# Fitting a helical minibinder to a phasin domain

A binding site built from helices poses a problem of fit. Where its side chains are small, a partner must supply the bulk to cover them; where they are large and oily, it must pack around them; and any polar group it buries needs a replacement for the water it loses. The site studied here, on a phasin domain-containing protein from Gammaproteobacteria incertae sedis, presented all three kinds of surface.

Target sequence: MKDPKANLELFKEFGINGYESMRSLAEINLRTWEQLLEKQMNAFGLLVDTGIEQLSVSSKTSDPKELLSSQIALSKTFGESLAGSSRDAVNLATQASNEYRSWLESGISTFNSKVKAAADEVMKS

Starting minibinder, 63 residues: PSVEEILKEIFKKNVEIQGLIFSMDDDDDEEEKKKKIAKLFTEIVGLQFELFKEIIKEIEENN

In silico complex, binder last:
């Protein structure tokens, strides 16, 4: 006959460990989402800045060659910045994937250790 | 498209990025998933610009 208090303490230990594991996953999700949204907002800000600069050039000249040259230069600058921001987003995604994998590996390792400890305890009885 | 429709599409594409992150491990498709994430990122920026234009349009119509 097993001690009811010992069973309650084992249940509480599994519950606390499960909570900490889910909290850790939620932290990874929140940080990743927040960083990706920040990169998206920064890239949007650059697009708006580029459009404002094009309007400024357009208000100062009517020369078609100058307007075309300005559009090409601004488009190139924005394209390079967007490519950089896109690469940063991929790097953040790769980092998050590695964090998810580490979280999963740690959870599996903890689960296996607790199963082994429980099995060893049964063997002593 | 309405402000609501654009916001839903932005959210959908962000969810697609999250799904790619969950599936991105050591398999053969990792580089293709990275390319898809980059493509989704640029599409979201474009949708944010469309959202901005639609909001401005609604403000002008309410004057």
């Amino acid at each position: 006959m097993k001690d009811p208090k010992a069973n309650l303490e084992l249940f509480k230990e599994f519950g606390i460990n499960g909570y900490e594991s889910m909290r850790s996953l939620a932290e990874i999700n929140l940080r990743t989402w927040e960083q990706l949204l920040e990169k998206q907002m920064n890239a949007f800000g650059l697009l708006v800045d580029t459009g404002i600069e094009q309007l400024s050039v357009s208000s100062k000249t009517s020369d078609p060659k100058e307007l075309l040259s300005s559009q090409i230069a601004l488009s190139k600058t924005f394209g390079e910045s967007l490519a950089g921001s896109s690469r940063d987003a991929v790097n953040l995604a790769t980092q998050a994937s590695n964090e998810y994998r580490s979280w999963l590996e740690s959870g599996i390792s903890t689960f296996n250790s607790k199963v082994k400890a429980a099995a060893d305890e049964v063997m002593k009885s | 498209p309405s402000v609501e429709e654009i916001l839903k599409e932005i959210f959908k594409k962000n969810v697609e990025i999250q799904g790619l992150i969950f599936s991105m491990d050591d398999d053969d498709d990792e580089e293709e998933k990275k390319k898809k994430i980059a493509k989704l990122f640029t599409e979201i920026v474009g949708l944010q610009f469309e959202l901005f234009k639609e909001i401005i349009k609604e403000i002008e119509e309410n004057n």

However plausible, the structures and binding effects described here were computed, not measured.

In the starting design, the binder's first helix set N14 and Q18 against target W33, and I21 against target A93, A96, S97 and Y100. Its second helix placed F41 between two helical stretches of the target and gathered Q48, F49 and F52 around target F44. Each mutant was made from the working design, the best obtained up to that point. Residues and positions below belong to the binder unless assigned to the target.

## The two helices and the segment between them

What A to L at position 38 and F to Y at position 49 did together was reduce predicted binding. A38 had grazed target S86 and V90, while F49 had rested on target F44 and L47. The mutant could not be placed reliably, so crowding by leucine and a hydroxyl on an oily surface both remained possible causes.

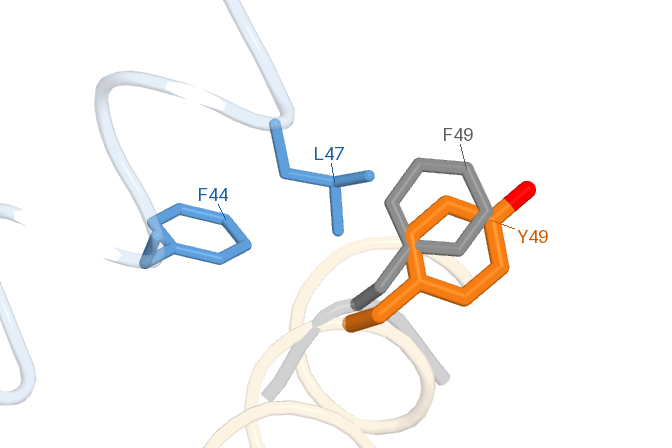
F to Y at position 49 beside target F44 and L47, with the old side chain gray, the new one orange and target residues blue. Throughout, dashed lines are the polar contacts of just the one model drawn; a bond that most other predictions lack is treated as absent in the text.

With D to P at position 26, the modelled association seemed to hold, and the working design was unchanged. Aspartate had only brushed target R101, and proline found no lasting partner. Elsewhere, F22 gained contact with target I28 and N29 while Q18 lost its hydrogen bond to target Y100, among other shifts that may have cancelled out.

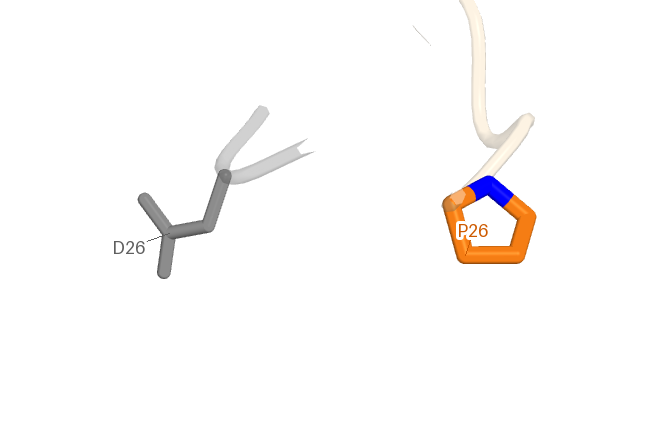
D to P at position 26, with the old binder laid onto the new pose and no target residue near enough to draw.

Comparing I to V at both positions 17 and 37 with the working design gave the predicted advantage to the working design. I17 had lightly touched target L36 and Q40, and I37 had leaned on target A93. Valine is one carbon shorter and may have left gaps, though there was no dependable structure to check.

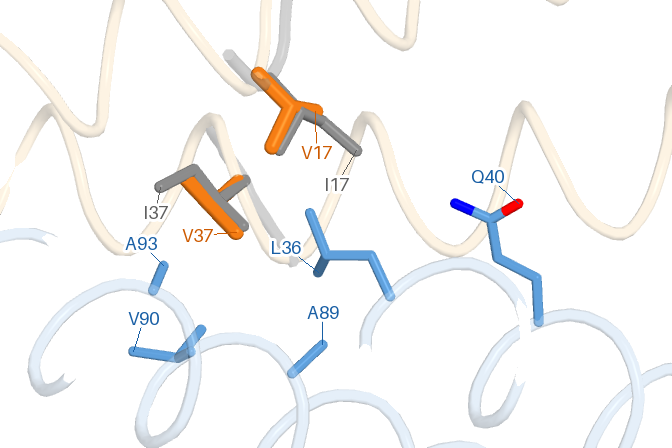
I to V at positions 17 and 37, near target L36, Q40 and A93.

The predicted change in binding for I to L at position 17 with I to N at position 21 was a large decrease. No convincing complex emerged. Asparagine put a polar amide where I21 had covered target A93, A96, S97 and Y100, a plausible cost that could not be separated from the effect of leucine.

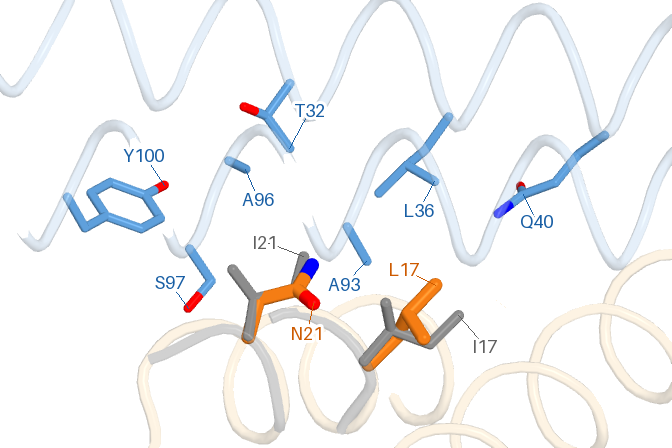
I to L at position 17 and I to N at position 21, overlaid on the earlier pose near target L36, A93 and Y100.

## The aromatic face of the second helix

The outcome of D to G at position 25 with Q to F at position 48 was a predicted gain in binding, and this mutant became the working design. Position 25 stayed marginal, skimming target S97. Q48 had lain against target Q40 and F44, whereas F48 met target M41 and F44. A nonpolar ring probably suited that methionine and phenylalanine better than an amide, although glycine may have contributed.

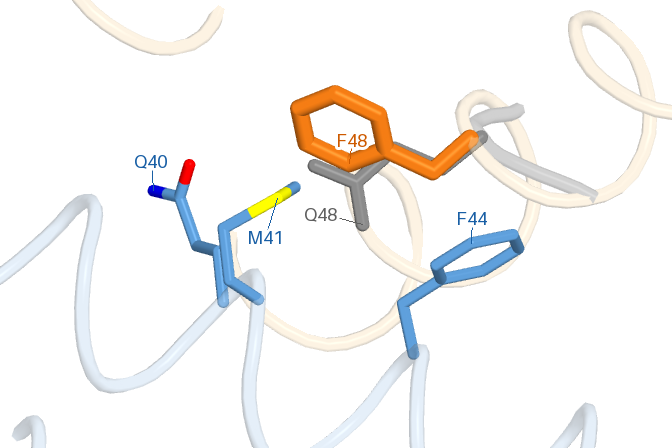
Q to F at position 48, beside target Q40, M41 and F44.

F to L at position 41 with F to Y at position 52: a far worse binder, by prediction. F41 had bridged target K39, Q40 and A43 on one side and target S85, S86 and A89 on the other, while F52 had touched target F44. With the mutant's placement uncertain, either change could have been responsible.

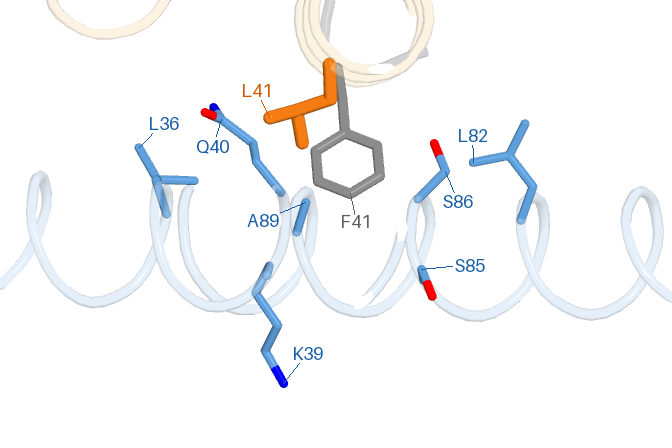
F to L at position 41, overlaid on the earlier pose among target K39, Q40, S85 and A89.

What F to W at position 41 did was sharply reduce predicted binding. No reliable bound arrangement was found. Tryptophan remains aromatic, so the likely difficulty was fitting its larger double ring between target Q40, S85 and their neighbours.

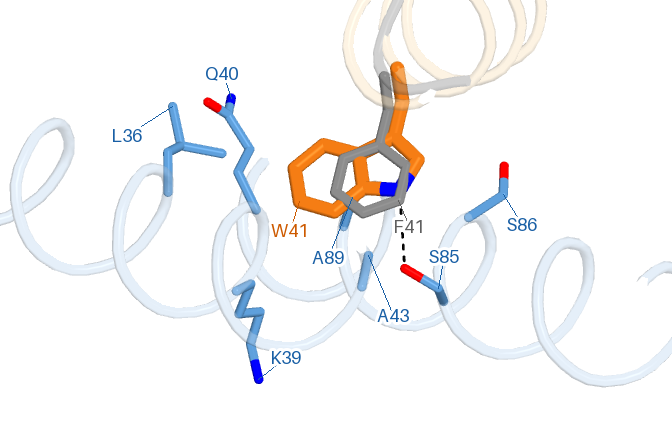
F to W at position 41, among target K39, Q40, S85 and A89.

With I to E at position 17 and F to I at position 48, the computed association appeared to hold, and neither mutation was kept. E17 lay against target L36, and I21 lost its packing with target S97. I48 retained the ring's contacts with target M41 and F44, suggesting that this patch needed nonpolar bulk more than aromaticity, unless the two mutations offset each other.

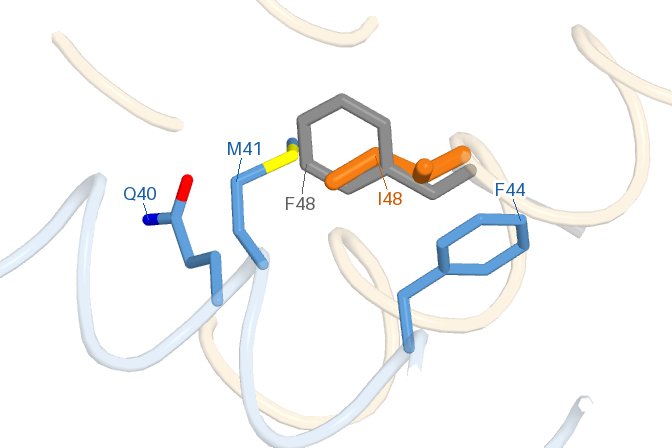
F to I at position 48, beside target M41 and F44.

## The surfaces around target Y100 and Q40

Between F to G at position 22 and the working design, the predicted advantage lay with the working design. Glycine gave up the ring's contact with target Y100, and the distant F49 parted from target F44. Lost aromatic packing and glycine's tendency to loosen helices were both reasonable explanations.

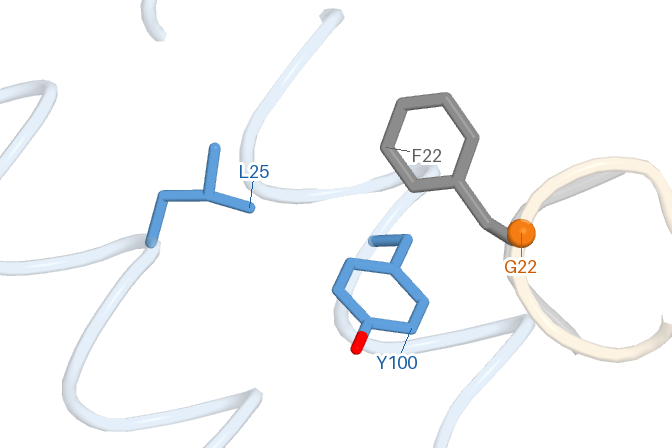
F to G at position 22, near target L25 and Y100.

For I to R at position 21 with F to L at position 41, the computed change in binding was a steep decrease. Both original residues had touched several target side chains, and the mutant had no well-defined placement. A long, charged arginine seemed ill suited to target A93 and A96, but its effect was not isolated.

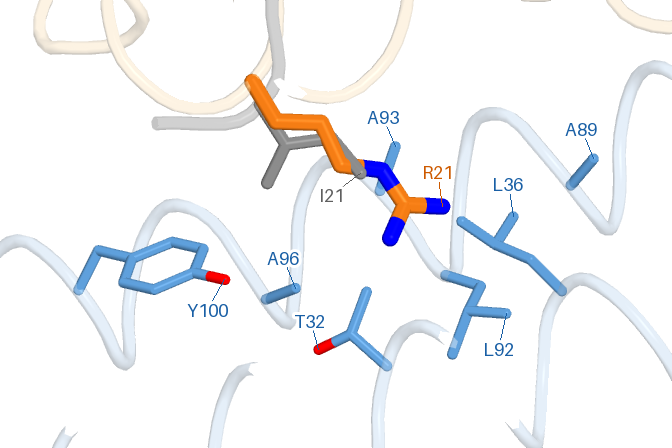
I to R at position 21, overlaid on the earlier pose near target A93, A96 and Y100.

The outcome of F to L at position 41 alone was a large loss of predicted binding, again without a trustworthy complex. This mutation could therefore account for both earlier losses that included it, although its partners were not thereby shown to be harmless. Branched leucine apparently could not span the space from target K39 to target A89 as a flat ring had.

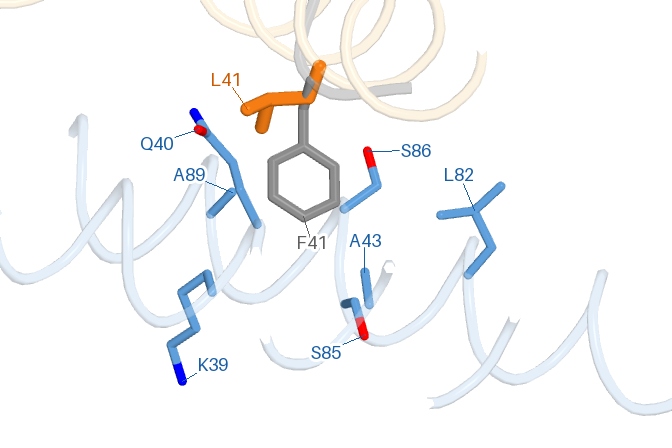
F to L at position 41, overlaid on the earlier pose among target K39, A43, S86 and A89.

I to S at position 21 with F to Y at position 41: a worse predicted binder. S21 formed a hydrogen bond to the backbone of target A93 but did not reach target A96 or Y100. Y41 hydrogen-bonded to target S85 and the backbone of target K39 but left target A43. The new bonds may not have repaid the lost packing and the cost of stripping water from two hydroxyls.

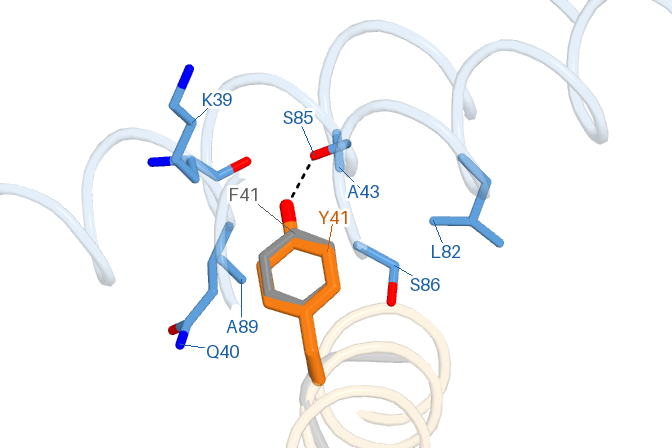
F to Y at position 41, among target K39, A43 and S85.

What I to L at position 44 and F to L at position 49 did was weaken modelled binding. L44 touched target Q40 as isoleucine had, while L49 kept target L47 but lost target F44. That missing aromatic contact was a possible cause, though the altered shape at position 44 could also have mattered.

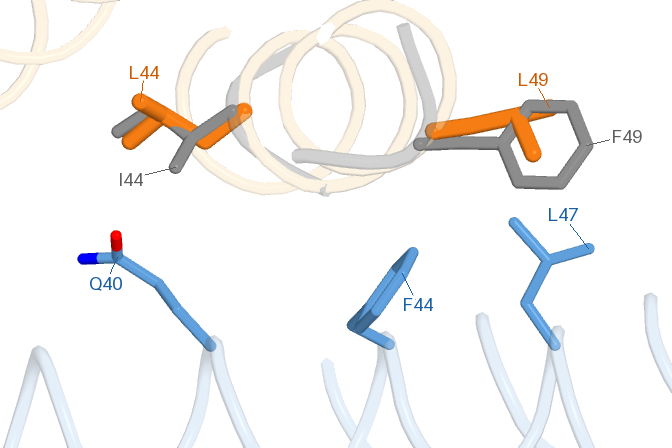
I to L at position 44 and F to L at position 49, beside target Q40, F44 and L47.

## Target W33 and the rim of the site

With Q to M at position 18 and I to V at position 44, the predicted association seemed to improve, and both mutations entered the working design. M18 gave up glutamine's hydrogen bond to the backbone of target N29, kept target W33 and added target T32. V44 stayed on target Q40, and I17 settled against target L36. A flexible thioether plausibly suited the tryptophan surface, but neither mutation was tested alone.

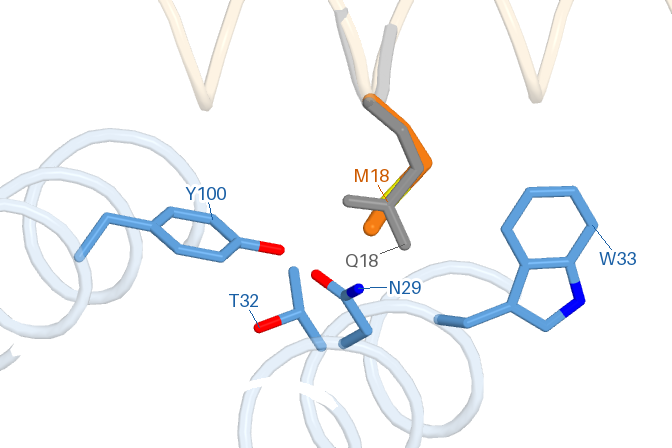
Q to M at position 18, near target N29, T32 and W33.

M to L at position 24, set against the working design, produced a tie in predicted binding, so methionine stayed. Leucine lost target T94 but preserved the packing with target A93 and S97 and the backbone hydrogen bond to the latter. A similarly sized nonpolar group appeared sufficient.

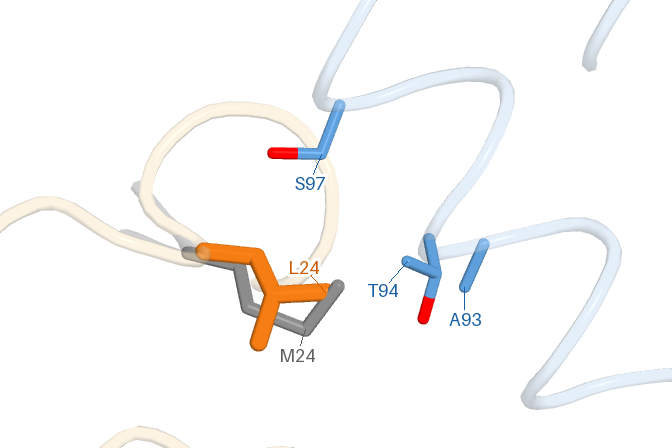
M to L at position 24, beside target A93, T94 and S97.

The modelled change in binding for F to R at position 11 with N to W at position 14 was a large decrease. F11 and N14 had both lain against target W33, and N14 had hydrogen-bonded to target Q40. Charge at one position or bulk at the other may have disrupted this arrangement, but no credible structure distinguished them.

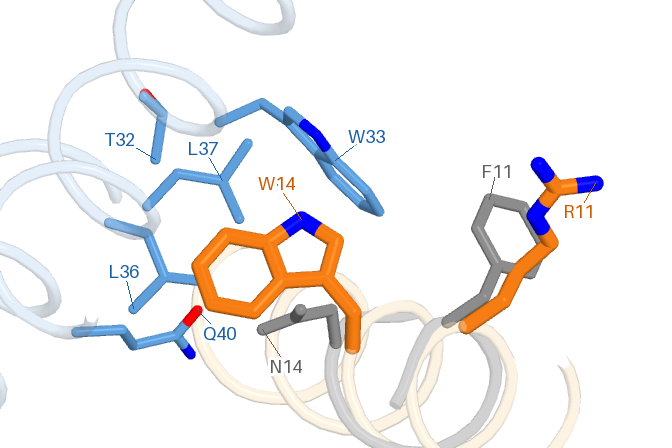
F to R at position 11 and N to W at position 14, overlaid on the earlier pose near target W33 and Q40.

The outcome of D to L at position 26 was a gain in predicted binding, and the mutation was carried forward. Aspartate had lacked a stable partner in this design, and leucine just reached target L104. M24 moved its backbone hydrogen bond from target S97 to target R101 and left target A93 and T94, while N14 gained target L36. Since proline had earlier removed the same charge without benefit, the gain perhaps came from the light nonpolar contact or this rearrangement.

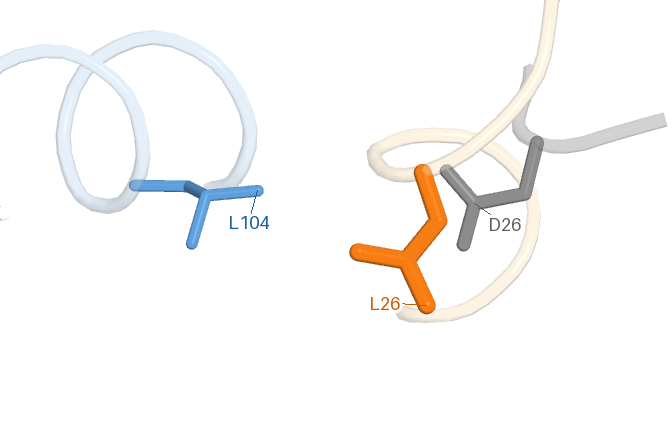
D to L at position 26, near target L104.

M to S at position 24: a far worse binder, as modelled. Serine scarcely reached target S97, where methionine had packed. Contacts also disappeared along the first helix, between N14 and target L36, M18 and target N29, and I21 and target Y100. Given the earlier tolerance of leucine, nonpolar bulk here probably helped to seat the helix.

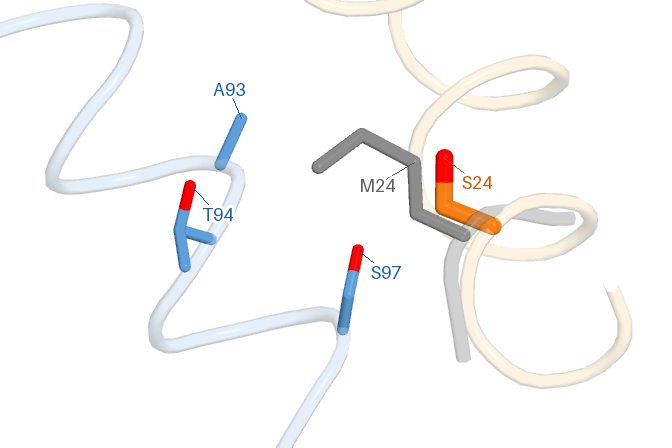
M to S at position 24, beside target A93, T94 and S97.

What I to Y at position 17 and A to S at position 38 did was lower predicted binding. Y17 kept target L36 and added a hydrogen bond to the backbone of target A89, while S38 formed one to target S86. These contacts did not explain the loss, although taking hydroxyls out of water may have carried a cost.

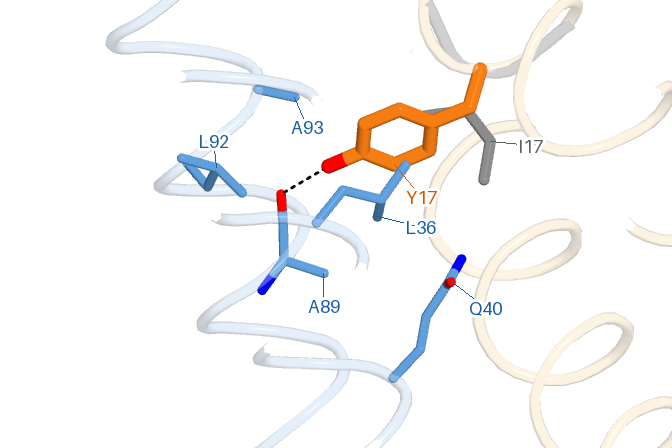
I to Y at position 17, near target L36 and A89.

## The interface as a whole

The best design carried Q to M at position 18, D to G at position 25, D to L at position 26, I to V at position 44 and Q to F at position 48. It was predicted to bind far better than the starting design, with a confidently modelled interface.

Final sequence: PSVEEILKEIFKKNVEIMGLIFSMGLDDDEEEKKKKIAKLFTEVVGLFFELFKEIIKEIEENN

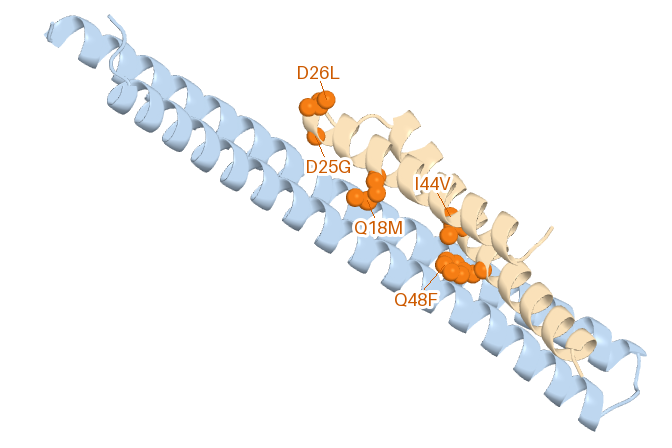
The final complex, with the target pale blue, the binder pale orange and side chains that differ from the start shown as orange spheres.

The predictions favored a closely fitted, largely nonpolar face. Its clearest requirement was phenylalanine at position 41, between target Q40 and S85. Methionine or leucine at position 24 suited target S97, phenylalanine at position 22 suited target Y100, and leucine was preferred at position 26, near target L104.

Paired mutations pointed less firmly to isoleucine at position 21, a bulky nonpolar residue at position 48, and phenylalanine at position 49, the last two joining F52 around target F44. Target W33 was best covered by F11, N14 and M18, with N14 also hydrogen-bonding to target Q40. The predictions disfavored resizing the side chain at position 41, cutting back those at positions 22 and 24, and, in the pairs tested, exchanging nonpolar residues for hydroxyl-bearing ones, even where new hydrogen bonds formed.